The target is the DNA helicase Pif1-like 2B domain-containing protein from Araneus ventricosus.

Target sequence: MIPATLIEYRSFDTVVDADEAVNLPPEFLKSLDRAALPTHRLTLKTGCPIILLRNLYPTKLCNGTRLYVRKTLSIVIETTILTGKGKGETVVIPQIPLMPMDLPFNFKRLQLLVRLAFPITINKS

Starting nanobody, numbered sequentially along the chain: DVQLVESGGGLVQAGGSLRVSCAASGRTFDDIVMGWFRQAPGKEREFVAAIIVITGNTYYADSVKGRFTISRDSAKNTVYLQMNSLKPEDTAVYYCAAQYLAYAMTVNSDGSYSYWGQGTQVTVSS

Modelled complex:
Amino acid sequence: MIPATLIEYRSFDTVVDADEAVNLPPEFLKSLDRAALPTHRLTLKTGCPIILLRNLYPTKLCNGTRLYVRKTLSIVIETTILTGKGKGETVVIPQIPLMPMDLPFNFKRLQLLVRLAFPITINKS
Amino acid sequence: DVQLVESGGGLVQAGGSLRVSCAASGRTFDDIVMGWFRQAPGKEREFVAAIIVITGNTYYADSVKGRFTISRDSAKNTVYLQMNSLKPEDTAVYYCAAQYLAYAMTVNSDGSYSYWGQGTQVTVSS
């Protein structure tokens, strides 16, 4: 196993209503850029700070909770809580389905429900 | 749903070793985090160790680091806790716990785990 210092987590998007599928091509869904929608291509590395986009676990994992990435594993991220009641605890976060409720159409995005607290520079070495 | 059955508990002298097992049945074994918790009489249940089954990543309470080892056997859908250099303070009922990787979870919190075994008694005599 080679430890990953930089890894991209791509979302998997599913159209809820088959009748709407013609009007919701994958390229359109991938291009959506909304504050509360996790990005299609999420690039993370060890040490980067992230922010939760949803309430995931009462009291400790709320929308806005800050975490830092400890490990970028193949199907989950291992993090440490930076703020609040759970500060210092280790949390494992898998990709989780999200159905945005603020759009005039329905789809599910399977992704890490986080955003980077600030952009990271990708090294091409 | 997953069902958990512990085995291997017993009486052992201080300084000795014991291995407890947790067999999982039901849904796919590789989609879960499995953990061990223990509860001594009159005390709160405490975290011992956990493993992310598919990746093999392990976590330990400070009180057991270097003495206990959690491992997996995917062919048997079983997780083991090898307990070495046992102390009387390790006397407790040991519970196996599991949670699917469909949820974010704190690995060392018993509230993160939805599935529990019935427990197996480990007694360390002085």

No experiment stands behind the structures or binding outcomes described here; all are computed predictions.

The first step changes the binder's N to S at position 57, in CDR2, and N to Q at position 108, in CDR3. Predicted binding improves. The smaller S57 gives up most of the packing against target L73. N108 only grazes target E89, whereas Q108, one methylene longer, packs against target T90 and hydrogen-bonds to its backbone and side chain. That added reach plausibly helps, although the mutations are not tested separately. Both enter the baseline, the best design so far.

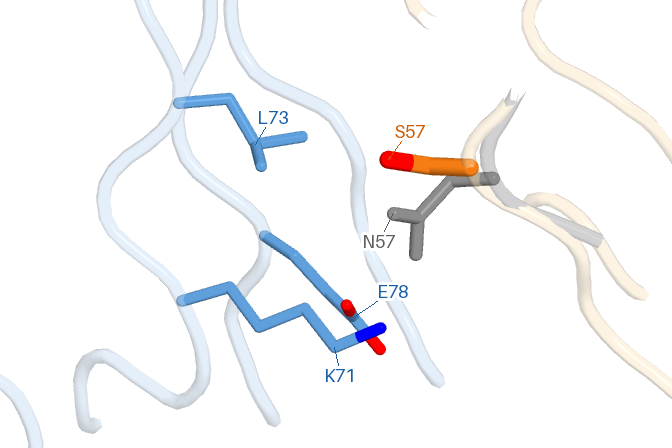
N to S at position 57 beside target K71, L73 and E78, with the old side chain gray, the new one orange and target residues blue. Here and below, any dashes link polar atoms that lie close in one sampled model; the description keeps to bonds found in a majority of the models.

With A to Q at position 104 and V to T at position 107, both in CDR3, the binder is expected to bind far less readily. In the baseline, A104 rests against target L56 and I93, while V107 pairs backbone to backbone with target T90 and packs against target V92. Both mutations bring polar groups to hydrophobic contacts, a possible cost, but the variant cannot be placed reliably and is set aside.

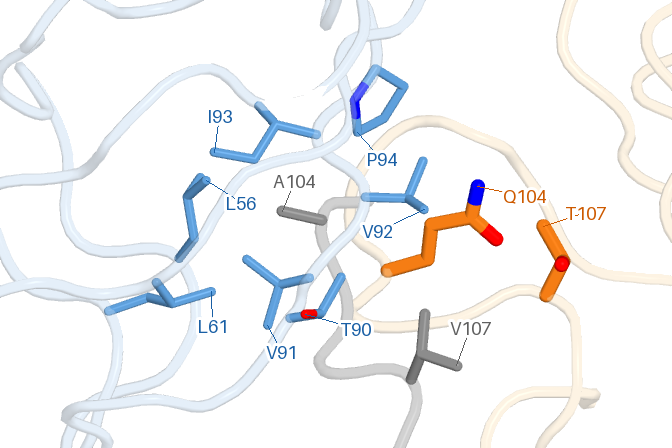
A to Q at position 104 and V to T at position 107, with target L56, T90, V92 and I93.

Changing A to G at position 102 and S to W at position 112 is predicted to reduce affinity. These CDR3 residues are peripheral: A102 brushes target P94 and I96, and S112 brushes target Y57. Glycine may loosen the loop, or tryptophan may be too bulky, but no dependable model settles the matter. The baseline stays.

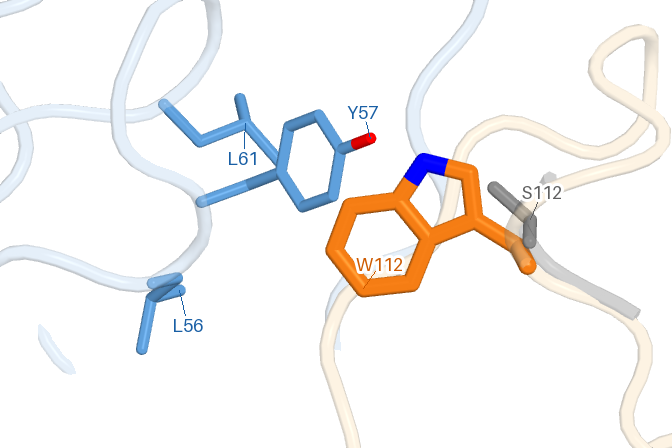
S to W at position 112, with target L56, Y57 and L61.

The next step pairs A to G at position 102 with Y to G at position 103, and the modelled interface is about as good as the baseline's. G103 keeps tyrosine's faint contacts with target V92, P94 and I96, and G102 still grazes I96, though binder L101 leaves target V76. The aromatic ring seems to contribute little, and the tolerance of G102 here casts suspicion on the tryptophan in the previous step. Neither mutation is kept.

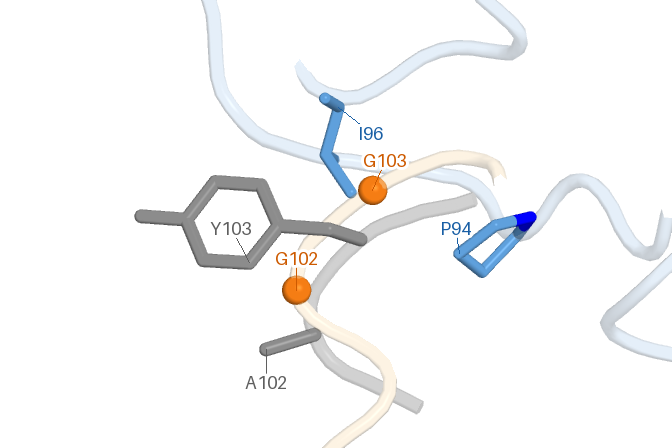
Y to G at position 103 and A to G at position 102, with target P94 and I96.

After Y to R at position 103 and A to P at position 104, computed binding improves. R103 hydrogen-bonds to target Y57, where tyrosine makes only glancing contacts with the target. P104 retains the packing against target L56 and I93 and adds target P94. Elsewhere, binder T55 gains packing and a hydrogen bond with target E78, and binder L101 moves from target V76 to V92. The benefit may therefore reflect a wider settling of the interface. Both mutations join the baseline.

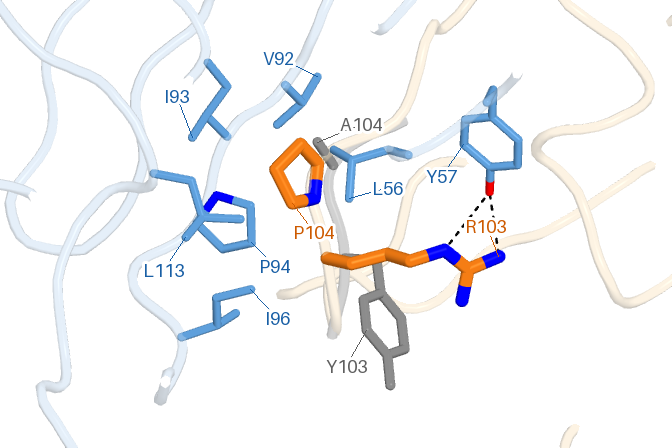
A to P at position 104 and Y to R at position 103, with target L56, Y57, I93 and P94.

Given L to R at position 101 and R to K at position 103, the binder is predicted to engage the target less readily. R101 keeps leucine's contact with target P94 but loses target V92. K103 lacks the hydrogen bond to target Y57, and binder T55 no longer packs against target E78. Lysine preserves the charge, but apparently not the reach or geometry of arginine's guanidinium group. The baseline is unchanged.

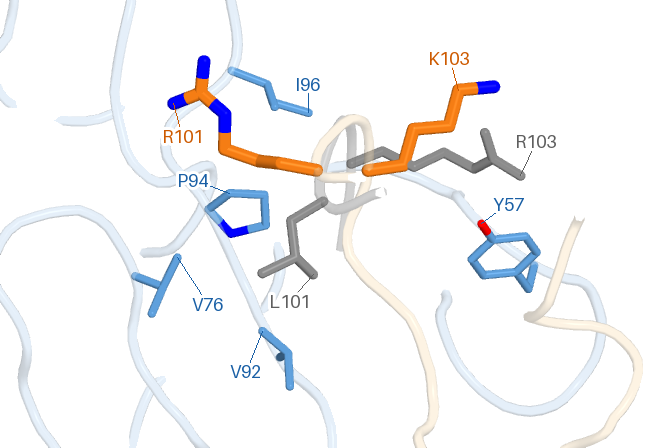
R to K at position 103 and L to R at position 101, with target Y57, V92 and P94.

Mutating R to I at position 103 and V to E at position 107 is predicted to reduce affinity sharply. The variant has no trustworthy bound model, so the reasons are conjecture. Isoleucine's side chain cannot hydrogen-bond to target Y57, and glutamate puts a charge where valine packs against target T90, next to the target's acidic E89. Both are dropped.

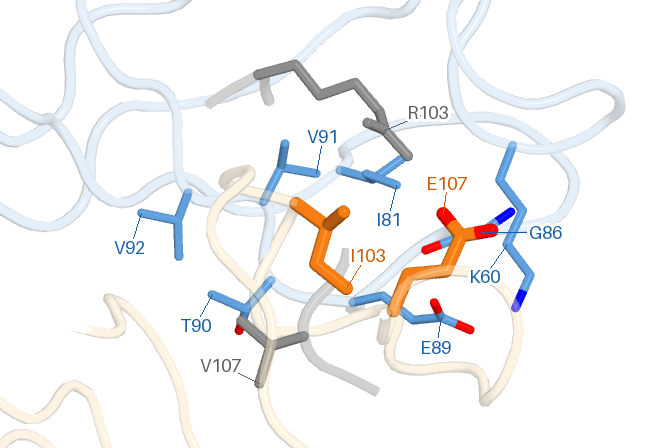
R to I at position 103 and V to E at position 107, laid onto the earlier design's pose, with target K60, E89, T90 and V92.

For S to H at position 57 with M to Q at position 105, the predicted interface is far worse than the baseline's, and the variant's placement is uncertain. In the baseline, S57 hydrogen-bonds to target K71 and E78, an arrangement that an imidazole ring may crowd. M105 bonds to target V92 through the backbone, which glutamine could also do, so that contact offers no explanation. The baseline holds.

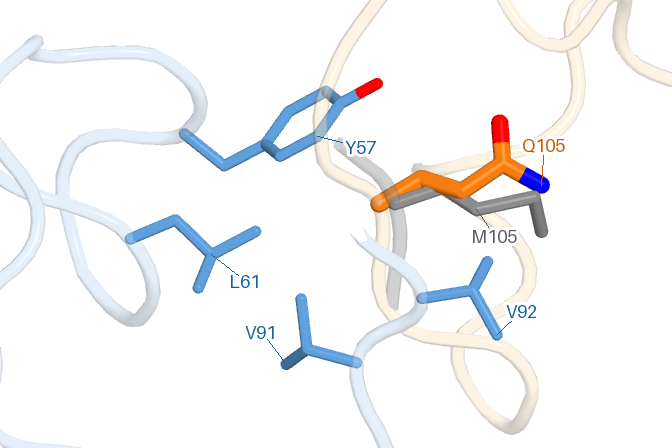
M to Q at position 105, with target Y57, L61, V91 and V92.

Modelled binding deteriorates after V to T at position 107 and Q to H at position 108. T107, similar in shape to valine, preserves both the backbone bond and the packing with target T90. H108 still lies against target E89 but loses glutamine's packing and hydrogen bonds with T90. The visible loss is thus at position 108, although threonine may have its own cost. Neither is retained.

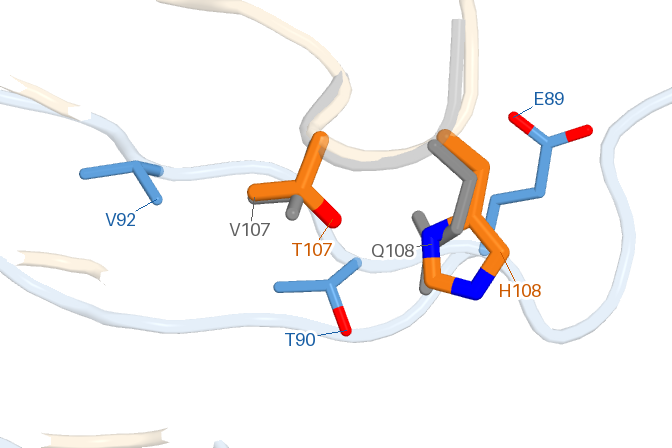
V to T at position 107 and Q to H at position 108, with target E89, T90 and V92.

Carrying I to Y at position 52 and V to T at position 107, the binder is expected to bind much less readily. I52, in CDR2, sits against target E78 and V92, and V107 against target T90. A tyrosine ring may not fit against these strands, though no reliable complex emerges to show a clash. The baseline remains.

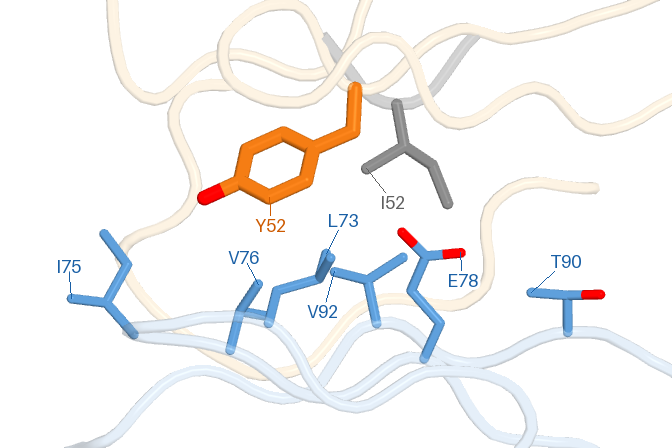
I to Y at position 52, with target V76, E78, T90 and V92.

Together, S to F at position 57 and S to L at position 109 are predicted to weaken affinity greatly. Phenylalanine removes the hydroxyl suited to target K71 and E78, while leucine replaces a CDR3 serine that just reaches target K60. Larger nonpolar groups seem poorly matched to these charged neighbors, but the bound arrangement is unresolved. The pair is discarded.

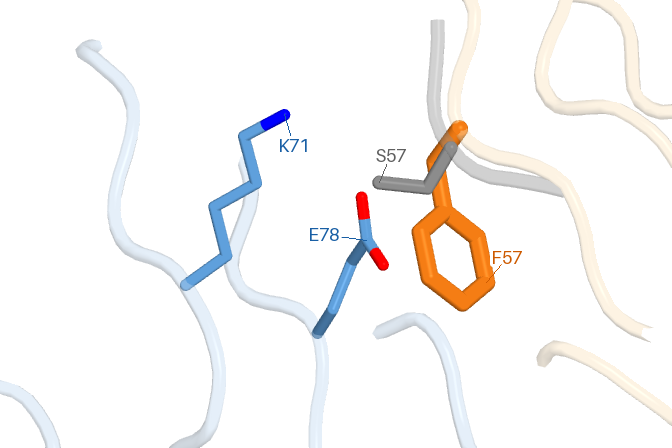
S to F at position 57, laid onto the earlier design's pose, with target K71 and E78.

With L to Y at position 101 and T to N at position 106, the computed interface falls far below the baseline. Y101 keeps target V92 and P94 and adds V76, while N106 trades packing against target L61 for packing and a hydrogen bond with target E89. However, binder I54 loses target I75, and binder Q108 loses its bond to the side chain of target T90. Local gains may come at the expense of the overall fit, and neither mutation goes forward.

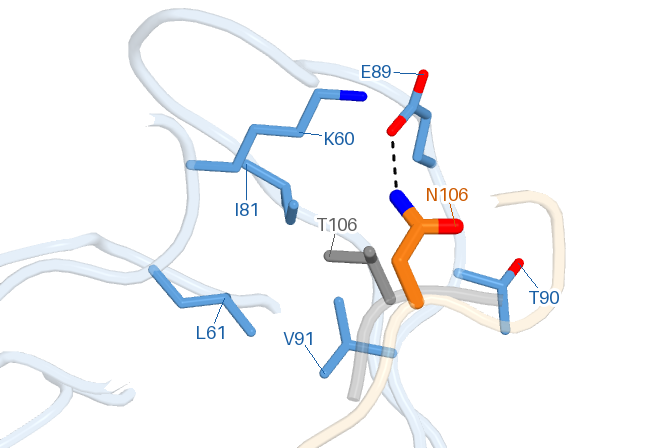
T to N at position 106, with target K60, L61, E89 and T90.

Following T to K at position 106 and Q to N at position 108, predicted binding deteriorates severely. Lysine puts a long, charged chain where threonine meets target L61, and asparagine shortens the side chain that reaches target T90. The latter reverses a mutation from the first step, but without a credible model the blame cannot be divided. The baseline stands.

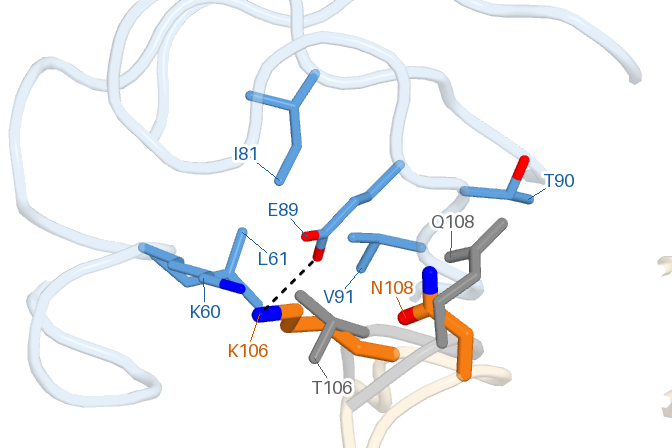
T to K at position 106 and Q to N at position 108, with target K60, L61, E89 and T90.

With R to N at position 103 and V to T at position 107, the binder is predicted to bind far less readily. N103 hydrogen-bonds to target R54 in place of Y57, and binder S109 gains a bond to target K60. T107 keeps its backbone bond, but neither it nor Q108 now packs against target T90, and Q108 loses its bond to that side chain. The new polar contacts apparently cannot offset these losses, and the variant is set aside.

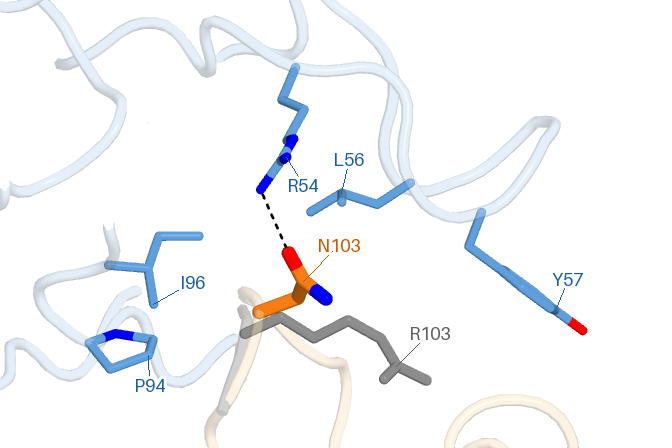
R to N at position 103, with target R54, L56 and Y57.

Introducing I to F at position 52 and V to Y at position 107 is expected to cut affinity steeply. Aromatic rings replace the compact, branched side chains that meet target E78, V92 and T90. No firm placement is obtained, but this second poor result with a large ring at position 52 suggests that hydrophobicity cannot substitute for shape. The baseline is kept.

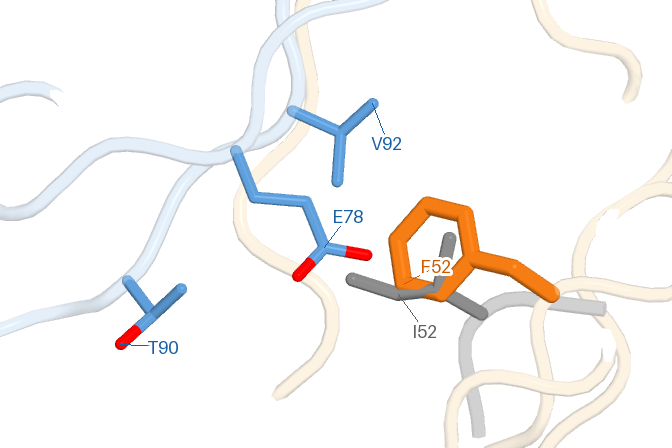
I to F at position 52, with target E78, T90 and V92.

For I to H at position 52 and V to L at position 107, the modelled interface is worse than the baseline's. L107 maintains the contacts with target T90 and adds V92, while H52 shifts from target E78 and V92 to I75 and V76. Binder Y59 gains packing against target E78, and binder R103 a bond to the backbone of target L56, but binder T55 loses its hold on E78. The rearranged CDR2 contacts may outweigh the gains. Neither mutation is adopted.

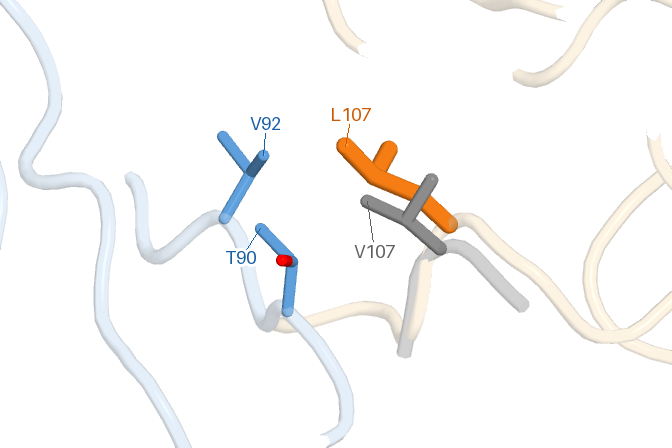
V to L at position 107, with target T90 and V92.

After P to A at position 104 and M to V at position 105, predicted binding improves. A104 keeps target L56 but gives up I93 and P94, V105 preserves the backbone bond with target V92, and binder T106 moves from target L61 to E89. These contacts do not readily explain the gain. One possibility is that valine, which favors extended conformations, steadies the pairing with the target strand. Both mutations are carried forward.

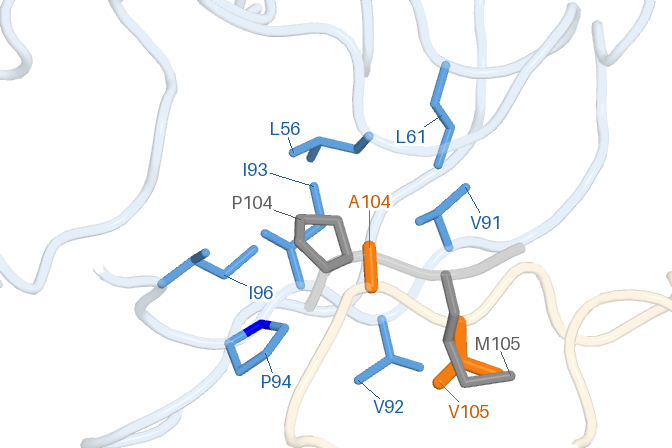
P to A at position 104 and M to V at position 105, with target L56, V92, I93 and P94.

This variant is the best overall and is predicted to bind far better than the start. It carries S57, R103, V105 and Q108, with position 104 back at alanine.

Final sequence: DVQLVESGGGLVQAGGSLRVSCAASGRTFDDIVMGWFRQAPGKEREFVAAIIVITGSTYYADSVKGRFTISRDSAKNTVYLQMNSLKPEDTAVYYCAAQYLARAVTVQSDGSYSYWGQGTQVTVSS

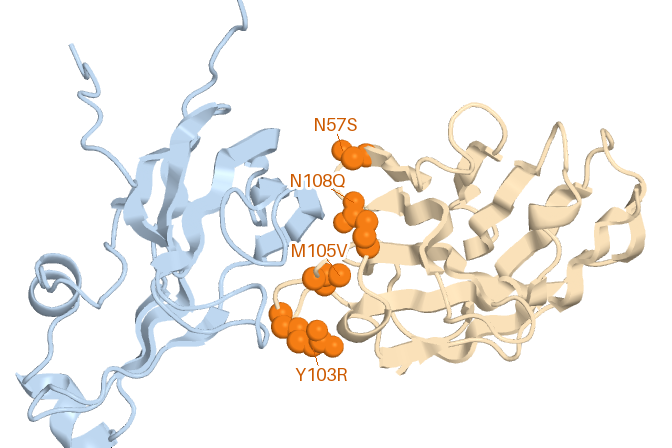
The whole final complex, with the target pale blue, the binder pale orange and side chains that differ from the start as orange spheres.

The predictions favor a binder whose CDR3 pairs with the target strand containing T90 and V92. In the confidently modelled final complex, binder V107 and V105 supply those backbone bonds, and Q108 reaches the backbone of target T90. Compact, nonpolar side chains at 105 and 107 and a long amide at 108 are the preferred combination. Around them, binder L101 and A104 provide hydrophobic contacts with target V92 and L56, while binder T106 and S109 meet target E89, with S109 also bonding to target K60. Arginine at 103 accompanies the best variants, although its bond to target Y57 is not among the main final contacts.

In CDR2, the predictions favor aliphatic packing beside hydroxyl groups. Binder I52 lies against target E78 and V92, and binder I54 against target L73 and I75, while binder T55, S57 and Y59 hydrogen-bond into the charged patch formed by target R70, K71 and E78.

Because the mutations come in pairs, the cautions are inferences. The predictions disfavor rings at 52 or 57, polar or aromatic replacements at 107, glutamine at 104 or 105, and changes that add contacts elsewhere while loosening the hold on target T90.